How can a small protein grip a surface where greasy side chains lie among charged ones and backbone groups are exposed to water? Each polar group it covers needs a new partner, and each side chain must fit the room available. The target is a putative thiol:disulphide interchange protein from Caldivirga, possibly a single domain of it.

Target sequence: MSDKWVISNVGDFLSKVDKYALKIKANGNAKGFVALFYDLHCPGCALLDVDLMDYLIQLNQKGIIDIIFVDYPVHRVEKLHAKVRVLFKKNPSQFLSTLNRIYSNMIEKGELVKDIQEVSDEEAAGELQAVNECKKLAKLVKVPGTPTIMAGRYDRNTGVALFGYDGPDSVMNLIREVIFEF

The starting minibinder has 71 residues: MKSFYELSEKEQKRRRKLIDKVGEVLAKDGGPEIEIIPLEFVYSLPLSEEEIDNPEVIREPVKEYKKEREQ

Predicted structure:
Amino acid sequence: MSDKWVISNVGDFLSKVDKYALKIKANGNAKGFVALFYDLHCPGCALLDVDLMDYLIQLNQKGIIDIIFVDYPVHRVEKLHAKVRVLFKKNPSQFLSTLNRIYSNMIEKGELVKDIQEVSDEEAAGELQAVNECKKLAKLVKVPGTPTIMAGRYDRNTGVALFGYDGPDSVMNLIREVIFEF
Amino acid sequence: MKSFYELSEKEQKRRRKLIDKVGEVLAKDGGPEIEIIPLEFVYSLPLSEEEIDNPEVIREPVKEYKKEREQ
Repeated sequence: MSDKWVISNVGDFLSKVDKYALKIKANGNAKGFVALFYDLHCPGCALLDVDLMDYLIQLNQKGIIDIIFVDYPVHRVEKLHAKVRVLFKKNPSQFLSTLNRIYSNMIEKGELVKDIQEVSDEEAAGELQAVNECKKLAKLVKVPGTPTIMAGRYDRNTGVALFGYDGPDSVMNLIREVIFEF
Repeated sequence: MKSFYELSEKEQKRRRKLIDKVGEVLAKDGGPEIEIIPLEFVYSLPLSEEEIDNPEVIREPVKEYKKEREQ
């Protein structure tokens, strides 16, 4: 199945990540990254989170990858994205737990979380430009929708993106193909 | 279709090398723009590990792929 694409000039993508996207850096200097293009109301993103975010966090804690979050609100959730970005800026662990709550509510309860009450609209307004720049970043790498998972190594200018989520094996194989050396 | 880890070590190495070299050709020929190409096409190239080192061997089929898709 041809859901994977080789991506050139990943250095340009990474330079914009440093300005606009959210990155959970590994301790030390990870050799690779996993970038998640995500929408907070996307069912595929919810499944990816529930199935694999703990695995990605384990790889991050082991120093193997940085985890990059690129806002791609295709369901008109720009303000909600801006609010969770405020949480990331305060504490990345709070961001991760909030994503898990949002996505678990969707899968387990059939409920869409529409607001983060503890973040004011004024605080969120400061993050809206970055959300919109991340949408441009998704267009730059020709992402067709959410979720999209890109894996790459910092010592290479090439990455591979998986368009869509069809279960954990495809994502774990992507990481093995691209990041782990043999 | 086999998963990556079920492939021989030789085929795994060939595939990783193909990813890198195709990406380098795309970057060199496309300039600063980000280009994409299907991974299945990249893996289908009938090139040995040794042939992959020559960028001209990669450039021609990549160019042909792009030309066919522009129409």

The binder meets the target with its first helix, a loop, a strand and the beginning of its second helix. All structures and binding effects described here are computed, not measured.

## Mutant 1

Binder Asp20, in the first helix, forms a salt bridge with target Arg156. Binder Gln12 has no lasting partner, and Pro32 grazes target Asn9 and Asp12. What do Gln12→Leu, Asp20→Tyr and Pro32→Ser do together?

Prediction: Predicted affinity rises, and all three changes enter the running best. Tyr20 rests against target Arg156 and Thr158 and hydrogen-bonds to the Val178 backbone, while Leu12 and Ser32 touch little. Tyrosine's reach is a plausible cause, though this mutant does not isolate it.

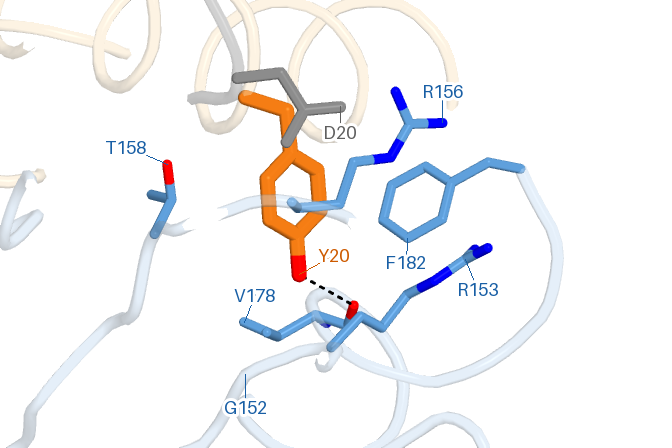
Asp20→Tyr near target Arg156, Thr158 and Val178, with the old side chain gray, the new one orange and target residues blue. Throughout, dashed lines are the polar contacts of just the one model drawn; only those that persist from model to model count as bonds in the text.

## Mutant 2

Binder Ala27, also in the first helix, brushes target Ser8, Asn9 and Asn157. How does Ala27→Leu fare?

Prediction: The change is predicted to be very harmful and is dropped. Leucine contacts both asparagines, but binder Gly31 and Glu33 lose their backbone hydrogen bonds to target Asn9, while Ser32 gains one. The added bulk probably disturbs the loop's fit.

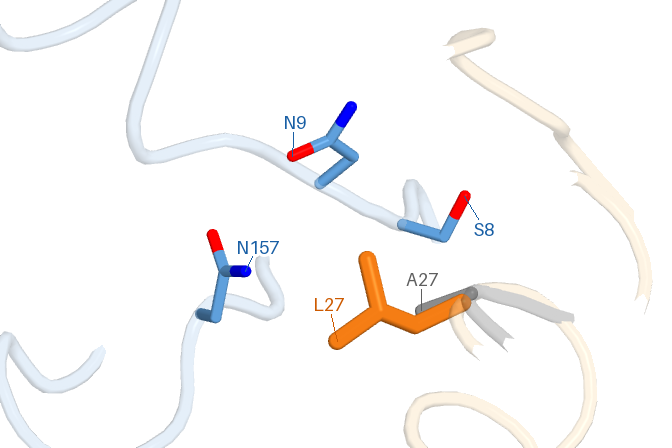
Ala27→Leu beside target Ser8, Asn9 and Asn157.

## Mutant 3

Binder Gly23 lies in the same helix, just within reach of target Val6, Ser8 and Thr158. What follows from Gly23→Val?

Prediction: Predicted affinity falls steeply, so glycine stays. Valine presses against target Ser8 and Thr158. The helix may sit too close to the target here for a branched side chain, which is also a poor helix former.

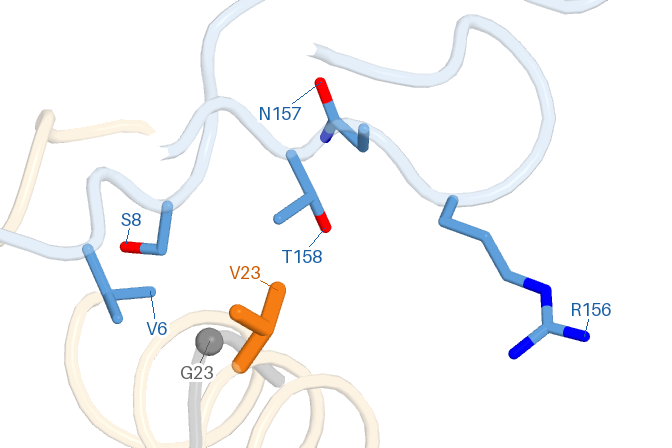
Gly23→Val among target Val6, Ser8 and Thr158.

## Mutant 4

Binder Tyr20 touches target Arg156, Thr158 and the Val178 backbone, and the backbone of binder Glu33 bonds to target Asn9. What is the effect of Tyr20→His with Glu33→Met?

Prediction: The pair is predicted to be harmful, and neither is kept. Met33 preserves the backbone bond, but His20 retains only target Arg156. The shorter ring is the likelier culprit, although methionine may contribute.

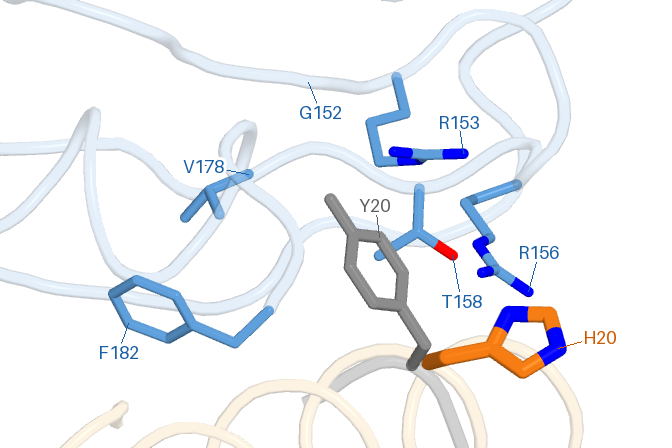
Tyr20→His near target Arg156, Thr158 and Val178.

## Mutant 5

Binder Ala27 lightly touches target Ser8, Asn9 and Asn157. Binder Tyr43, in the second helix, leans on target Glu177 and hydrogen-bonds to it. How do Ala27→Glu and Tyr43→Asp compare with the running best?

Prediction: They bring a large fall in predicted affinity and are discarded. Glu27 gains a hydrogen bond to target Asn157, but Asp43 loses hold of the target. Aspartate is short and shares Glu177's charge, while glutamate may crowd position 27, so either could be responsible.

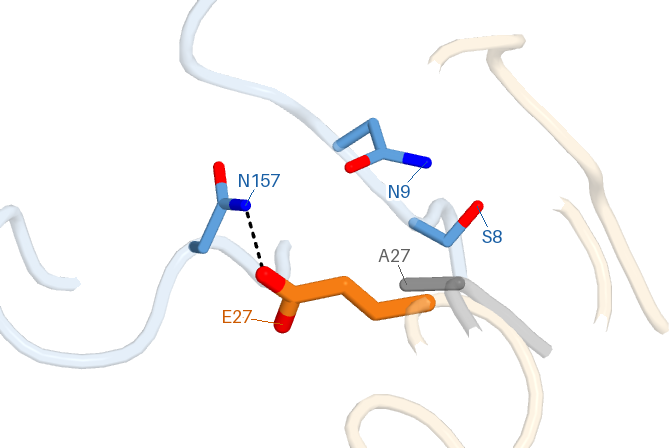
Ala27→Glu beside target Ser8, Asn9 and Asn157.

## Mutant 6

Binder Ile19, in the first helix, nestles against target Val160 and Glu177, and Ala27 skims target Ser8, Asn9 and Asn157. What happens with Ile19→Pro and Ala27→Val?

Prediction: This mutant is predicted to be very harmful and is set aside. It cannot be placed reliably on the target, so its contacts are unknown. Proline may break the helix, and valine may add crowding.

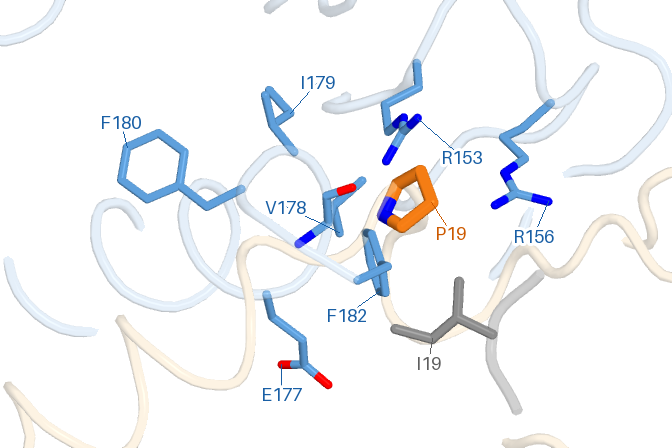
Ile19→Pro, overlaid on the earlier design's pose, near target Glu177, Val178 and Ile179.

## Mutant 7

Binder Pro38 ends the strand, in faint contact with target Ser2, Lys4 and Trp5. Where does Pro38→Phe lead?

Prediction: Predicted affinity falls, and proline remains. Phenylalanine settles against target Ser2. The contacts do not explain the loss, though proline's rigidity may help shape the junction between strand and helix.

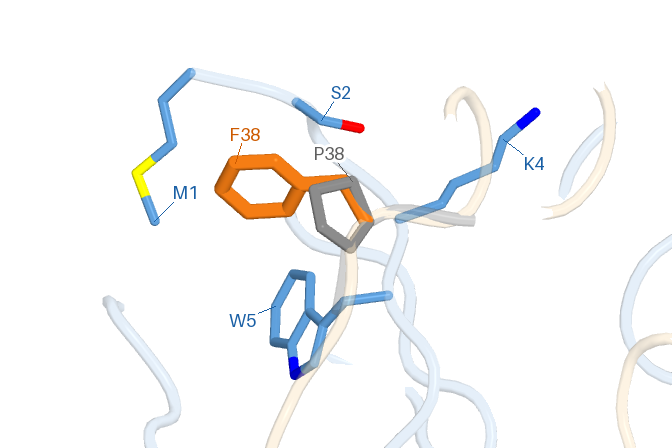
Pro38→Phe near target Ser2, Lys4 and Trp5.

## Mutant 8

Binder Tyr20 spans target Arg156 and Thr158 and bonds to the Val178 backbone. What does Tyr20→Gln do alone?

Prediction: The change is predicted to be harmful, so tyrosine stays. Like histidine, glutamine keeps only target Arg156. With nothing else altered, this shows that tyrosine matters, probably through its broad ring and far-reaching hydroxyl.

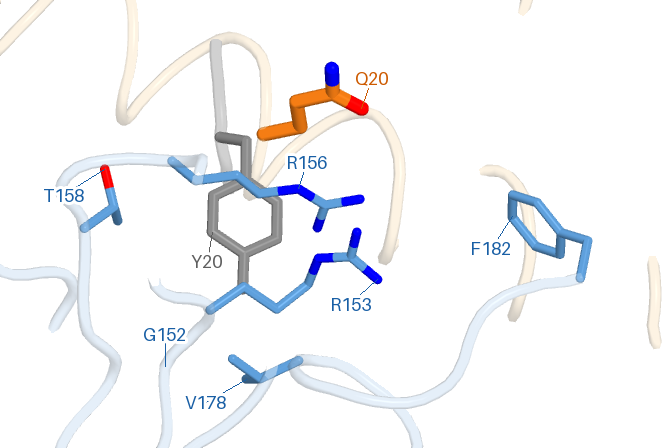
Tyr20→Gln near target Arg156, Thr158 and Val178.

## Mutant 9

Binder Arg16, in the first helix, touches target Phe182 and lies near the similarly charged Arg176. Binder Ala27 brushes target Ser8, Asn9 and Asn157, and Ile37, in the strand, lies against target Val6, backbone bonded to backbone. What comes of Arg16→Asn, Ala27→Ser and Ile37→Arg?

Prediction: Predicted affinity falls sharply, and none is retained. Asn16 bonds to the target's Glu177 backbone, Ser27 grazes Ser8, and Arg37 touches Trp5 and forms a salt bridge with Asp3. However, the binder moves, losing its pairing with target Val6 and loop bonds to Asn9. The salt bridge seems poor compensation, but no single change can be blamed.

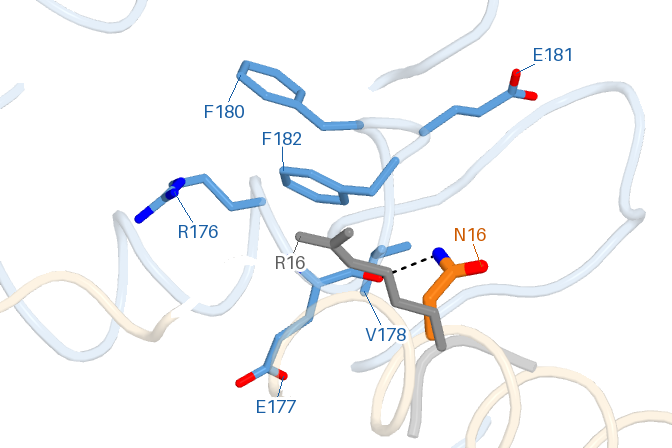
Arg16→Asn near target Arg176, Glu177 and Phe182.

## Mutant 10

In the binder's loop, Glu33 bonds through its backbone to target Asn9, and Ile34 contacts target Asn9, Leu140 and Val141. How do Glu33→Asp and Ile34→Val fare?

Prediction: The pair is predicted to be helpful and joins the running best. Asp33 keeps the backbone bond, and Val34 now sits against target Val141 and Lys142. Shorter side chains may seat the loop more comfortably, though their separate effects are unknown.

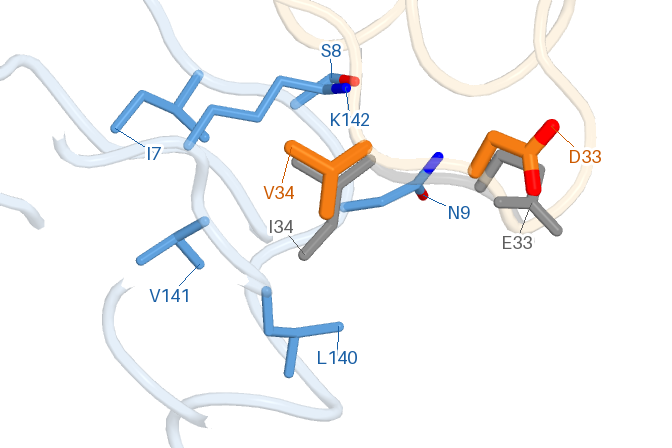
Ile34→Val and Glu33→Asp near target Asn9, Leu140, Val141 and Lys142.

## Mutant 11

Binder Tyr20 now touches target Arg153 as well as Arg156, Thr158 and the Val178 backbone. Binder Pro38 skims target Ser2, Lys4 and Trp5. What is the result of Tyr20→Asp with Pro38→Asn?

Prediction: A steep fall in predicted affinity rules out the pair, and no dependable binding arrangement emerges. The starting design held its place with Asp20, so losing proline, alone or in combination, may be what unsettles this one.

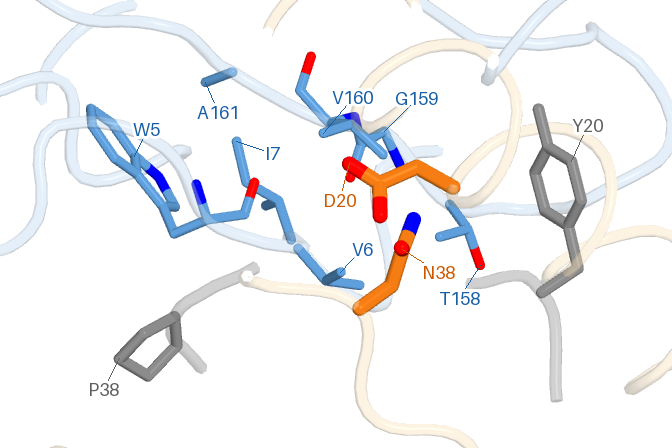
Tyr20→Asp and Pro38→Asn, overlaid on the earlier design's pose, with target Trp5, Val6, Thr158 and Val160.

## Mutant 12

In the running best, binder Arg16 hydrogen-bonds to the backbone of target Arg176, Glu177 and Phe180. What does Arg16→Gln do?

Prediction: Predicted affinity rises, and Gln16 is carried forward. It keeps the bonds to target Glu177 and Phe180 without placing a positive charge near Arg176, which may explain the gain. Asparagine is also neutral, but it is shorter, missed Phe180 and came with other changes.

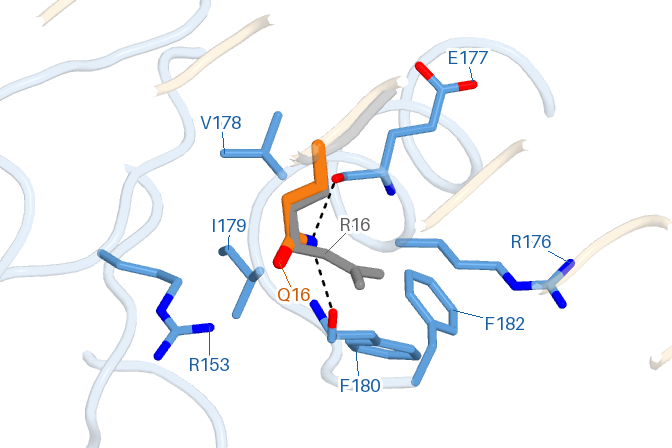
Arg16→Gln near target Arg176, Glu177 and Phe180.

## Mutant 13

Binder Pro38 touches target Ser2. In the second helix, binder Leu39 pairs its backbone with target Lys4 and rests on Lys4 and Val160, while Glu40 bonds to target Ser2 near the negative Asp3. What follows from Pro38→Ala, Leu39→Asp and Glu40→Ala?

Prediction: Together they are predicted to be very harmful, and all are dropped. The binder's position becomes uncertain. Putting a charge against greasy target Val160 is a likely cost, but losing proline or the Ser2 bond could also matter.

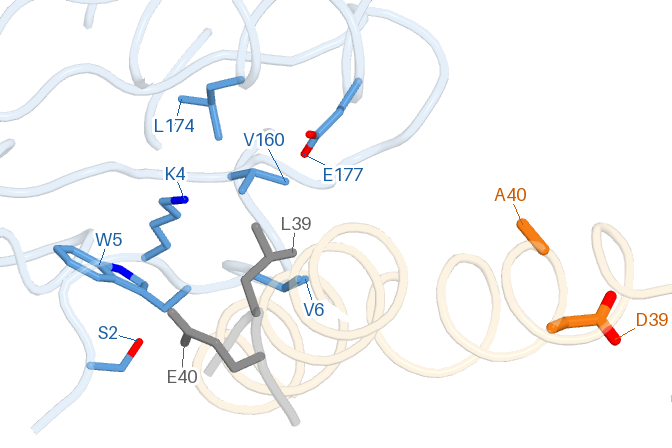
Leu39→Asp and Glu40→Ala, overlaid on the earlier design's pose, near target Ser2, Lys4 and Val160.

## Mutant 14

Binder Ala27 still brushes target Ser8, Asn9 and Asn157. How does Ala27→Leu fare now that the running best carries Gln16, Asp33 and Val34?

Prediction: Predicted affinity falls again, less steeply, and alanine stays. Leucine contacts target Asn9, whose bonds to binder Gly31 and Asp33 give way to one with Ser32. The repeated pattern suggests that bulk here displaces the loop.

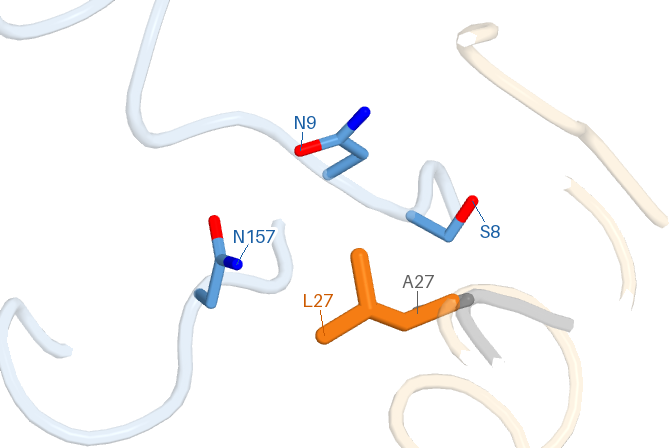
Ala27→Leu beside target Ser8, Asn9 and Asn157.

## Mutant 15

Binder Tyr20 meets target Arg153, Arg156, Thr158 and the Val178 backbone, while binder Tyr43 rests on and bonds to target Glu177. What do Tyr20→Thr and Tyr43→Trp do?

Prediction: The combination is predicted to be strongly harmful and is not kept. Thr20 hydrogen-bonds to target Arg156 but reaches none of the others, and Trp43 only grazes Glu177. Each change removes a hydroxyl from the tip of a ring, and both may contribute.

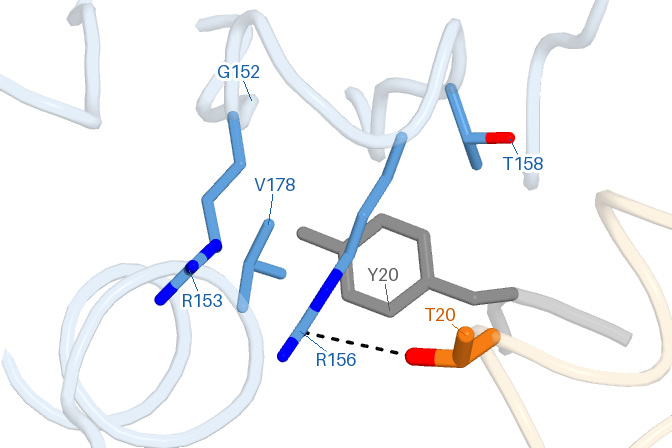
Tyr20→Thr near target Arg153, Arg156, Thr158 and Val178.

## Mutant 16

Binder Tyr20 retains its contacts with target Arg153, Arg156, Thr158 and Val178, and Ala27 its light ones with Ser8, Asn9 and Asn157. What is the effect of Tyr20→Ala with Ala27→Leu?

Prediction: Predicted affinity falls a long way, leaving the running best unchanged. Ala20 touches only target Arg156, and Leu27 again meets Asn9 as the loop's bonds rearrange. The drop exceeds that for leucine alone, suggesting an added cost from losing tyrosine.

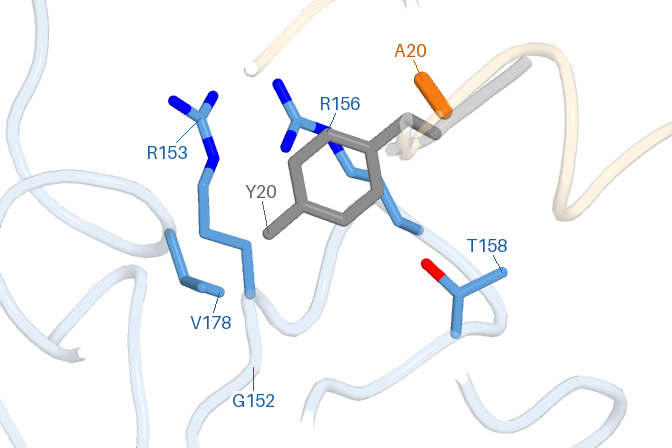
Tyr20→Ala near target Arg153, Arg156, Thr158 and Val178.

## The overall best

Mutant 12 is the overall best, with a confidently modelled interface and predicted affinity far above the start. It carries Gln12→Leu, Arg16→Gln, Asp20→Tyr, Pro32→Ser, Glu33→Asp and Ile34→Val. In this model, binder Leu12 also reaches target Arg176 and Phe182.

Final sequence: MKSFYELSEKELKRRQKLIYKVGEVLAKDGGSDVEIIPLEFVYSLPLSEEEIDNPEVIREPVKEYKKEREQ

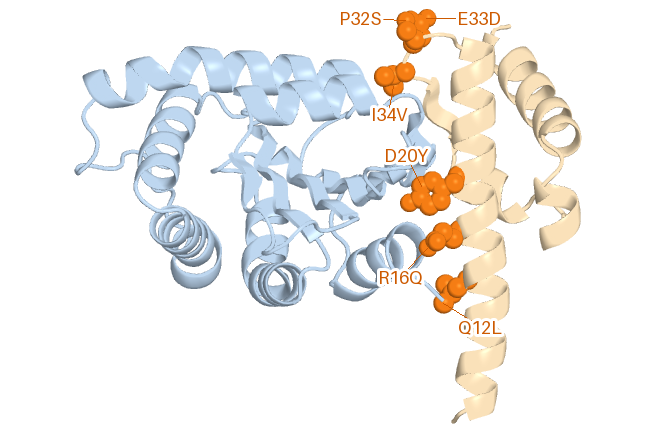
The final complex, with the target pale blue, the binder pale orange and side chains that differ from the start as orange spheres.

## What this target wants

In the binder's first helix, the predictions favor tyrosine at position 20, covering target Arg153, Arg156 and Thr158 and bonding to the Val178 backbone. They prefer neutral glutamine to arginine at 16, facing the target's Glu177 and Phe180 backbone. Gly23 and Ala27 appear to need to stay small.

The favored design also bonds its loop backbone to target Asn9, with Asp33 and Val34 supported as a pair. Binder Glu35, Ile37 and Leu39 pair backbones with target Ser8, Val6 and Lys4, and rigid Pro38 ends the strand. Greasy Ile19 and Leu39 against target Val160, and Tyr43's hydroxyl at target Glu177, look worth keeping, though they were only altered alongside other positions.

The predictions argue against bulk at binder positions 23 and 27, smaller residues at 20 and replacing Pro38. More tentatively, they discourage proline within the first helix and charges at 37, 39 or 43. A new contact is no guarantee of higher predicted affinity, especially if it costs existing backbone hydrogen bonds.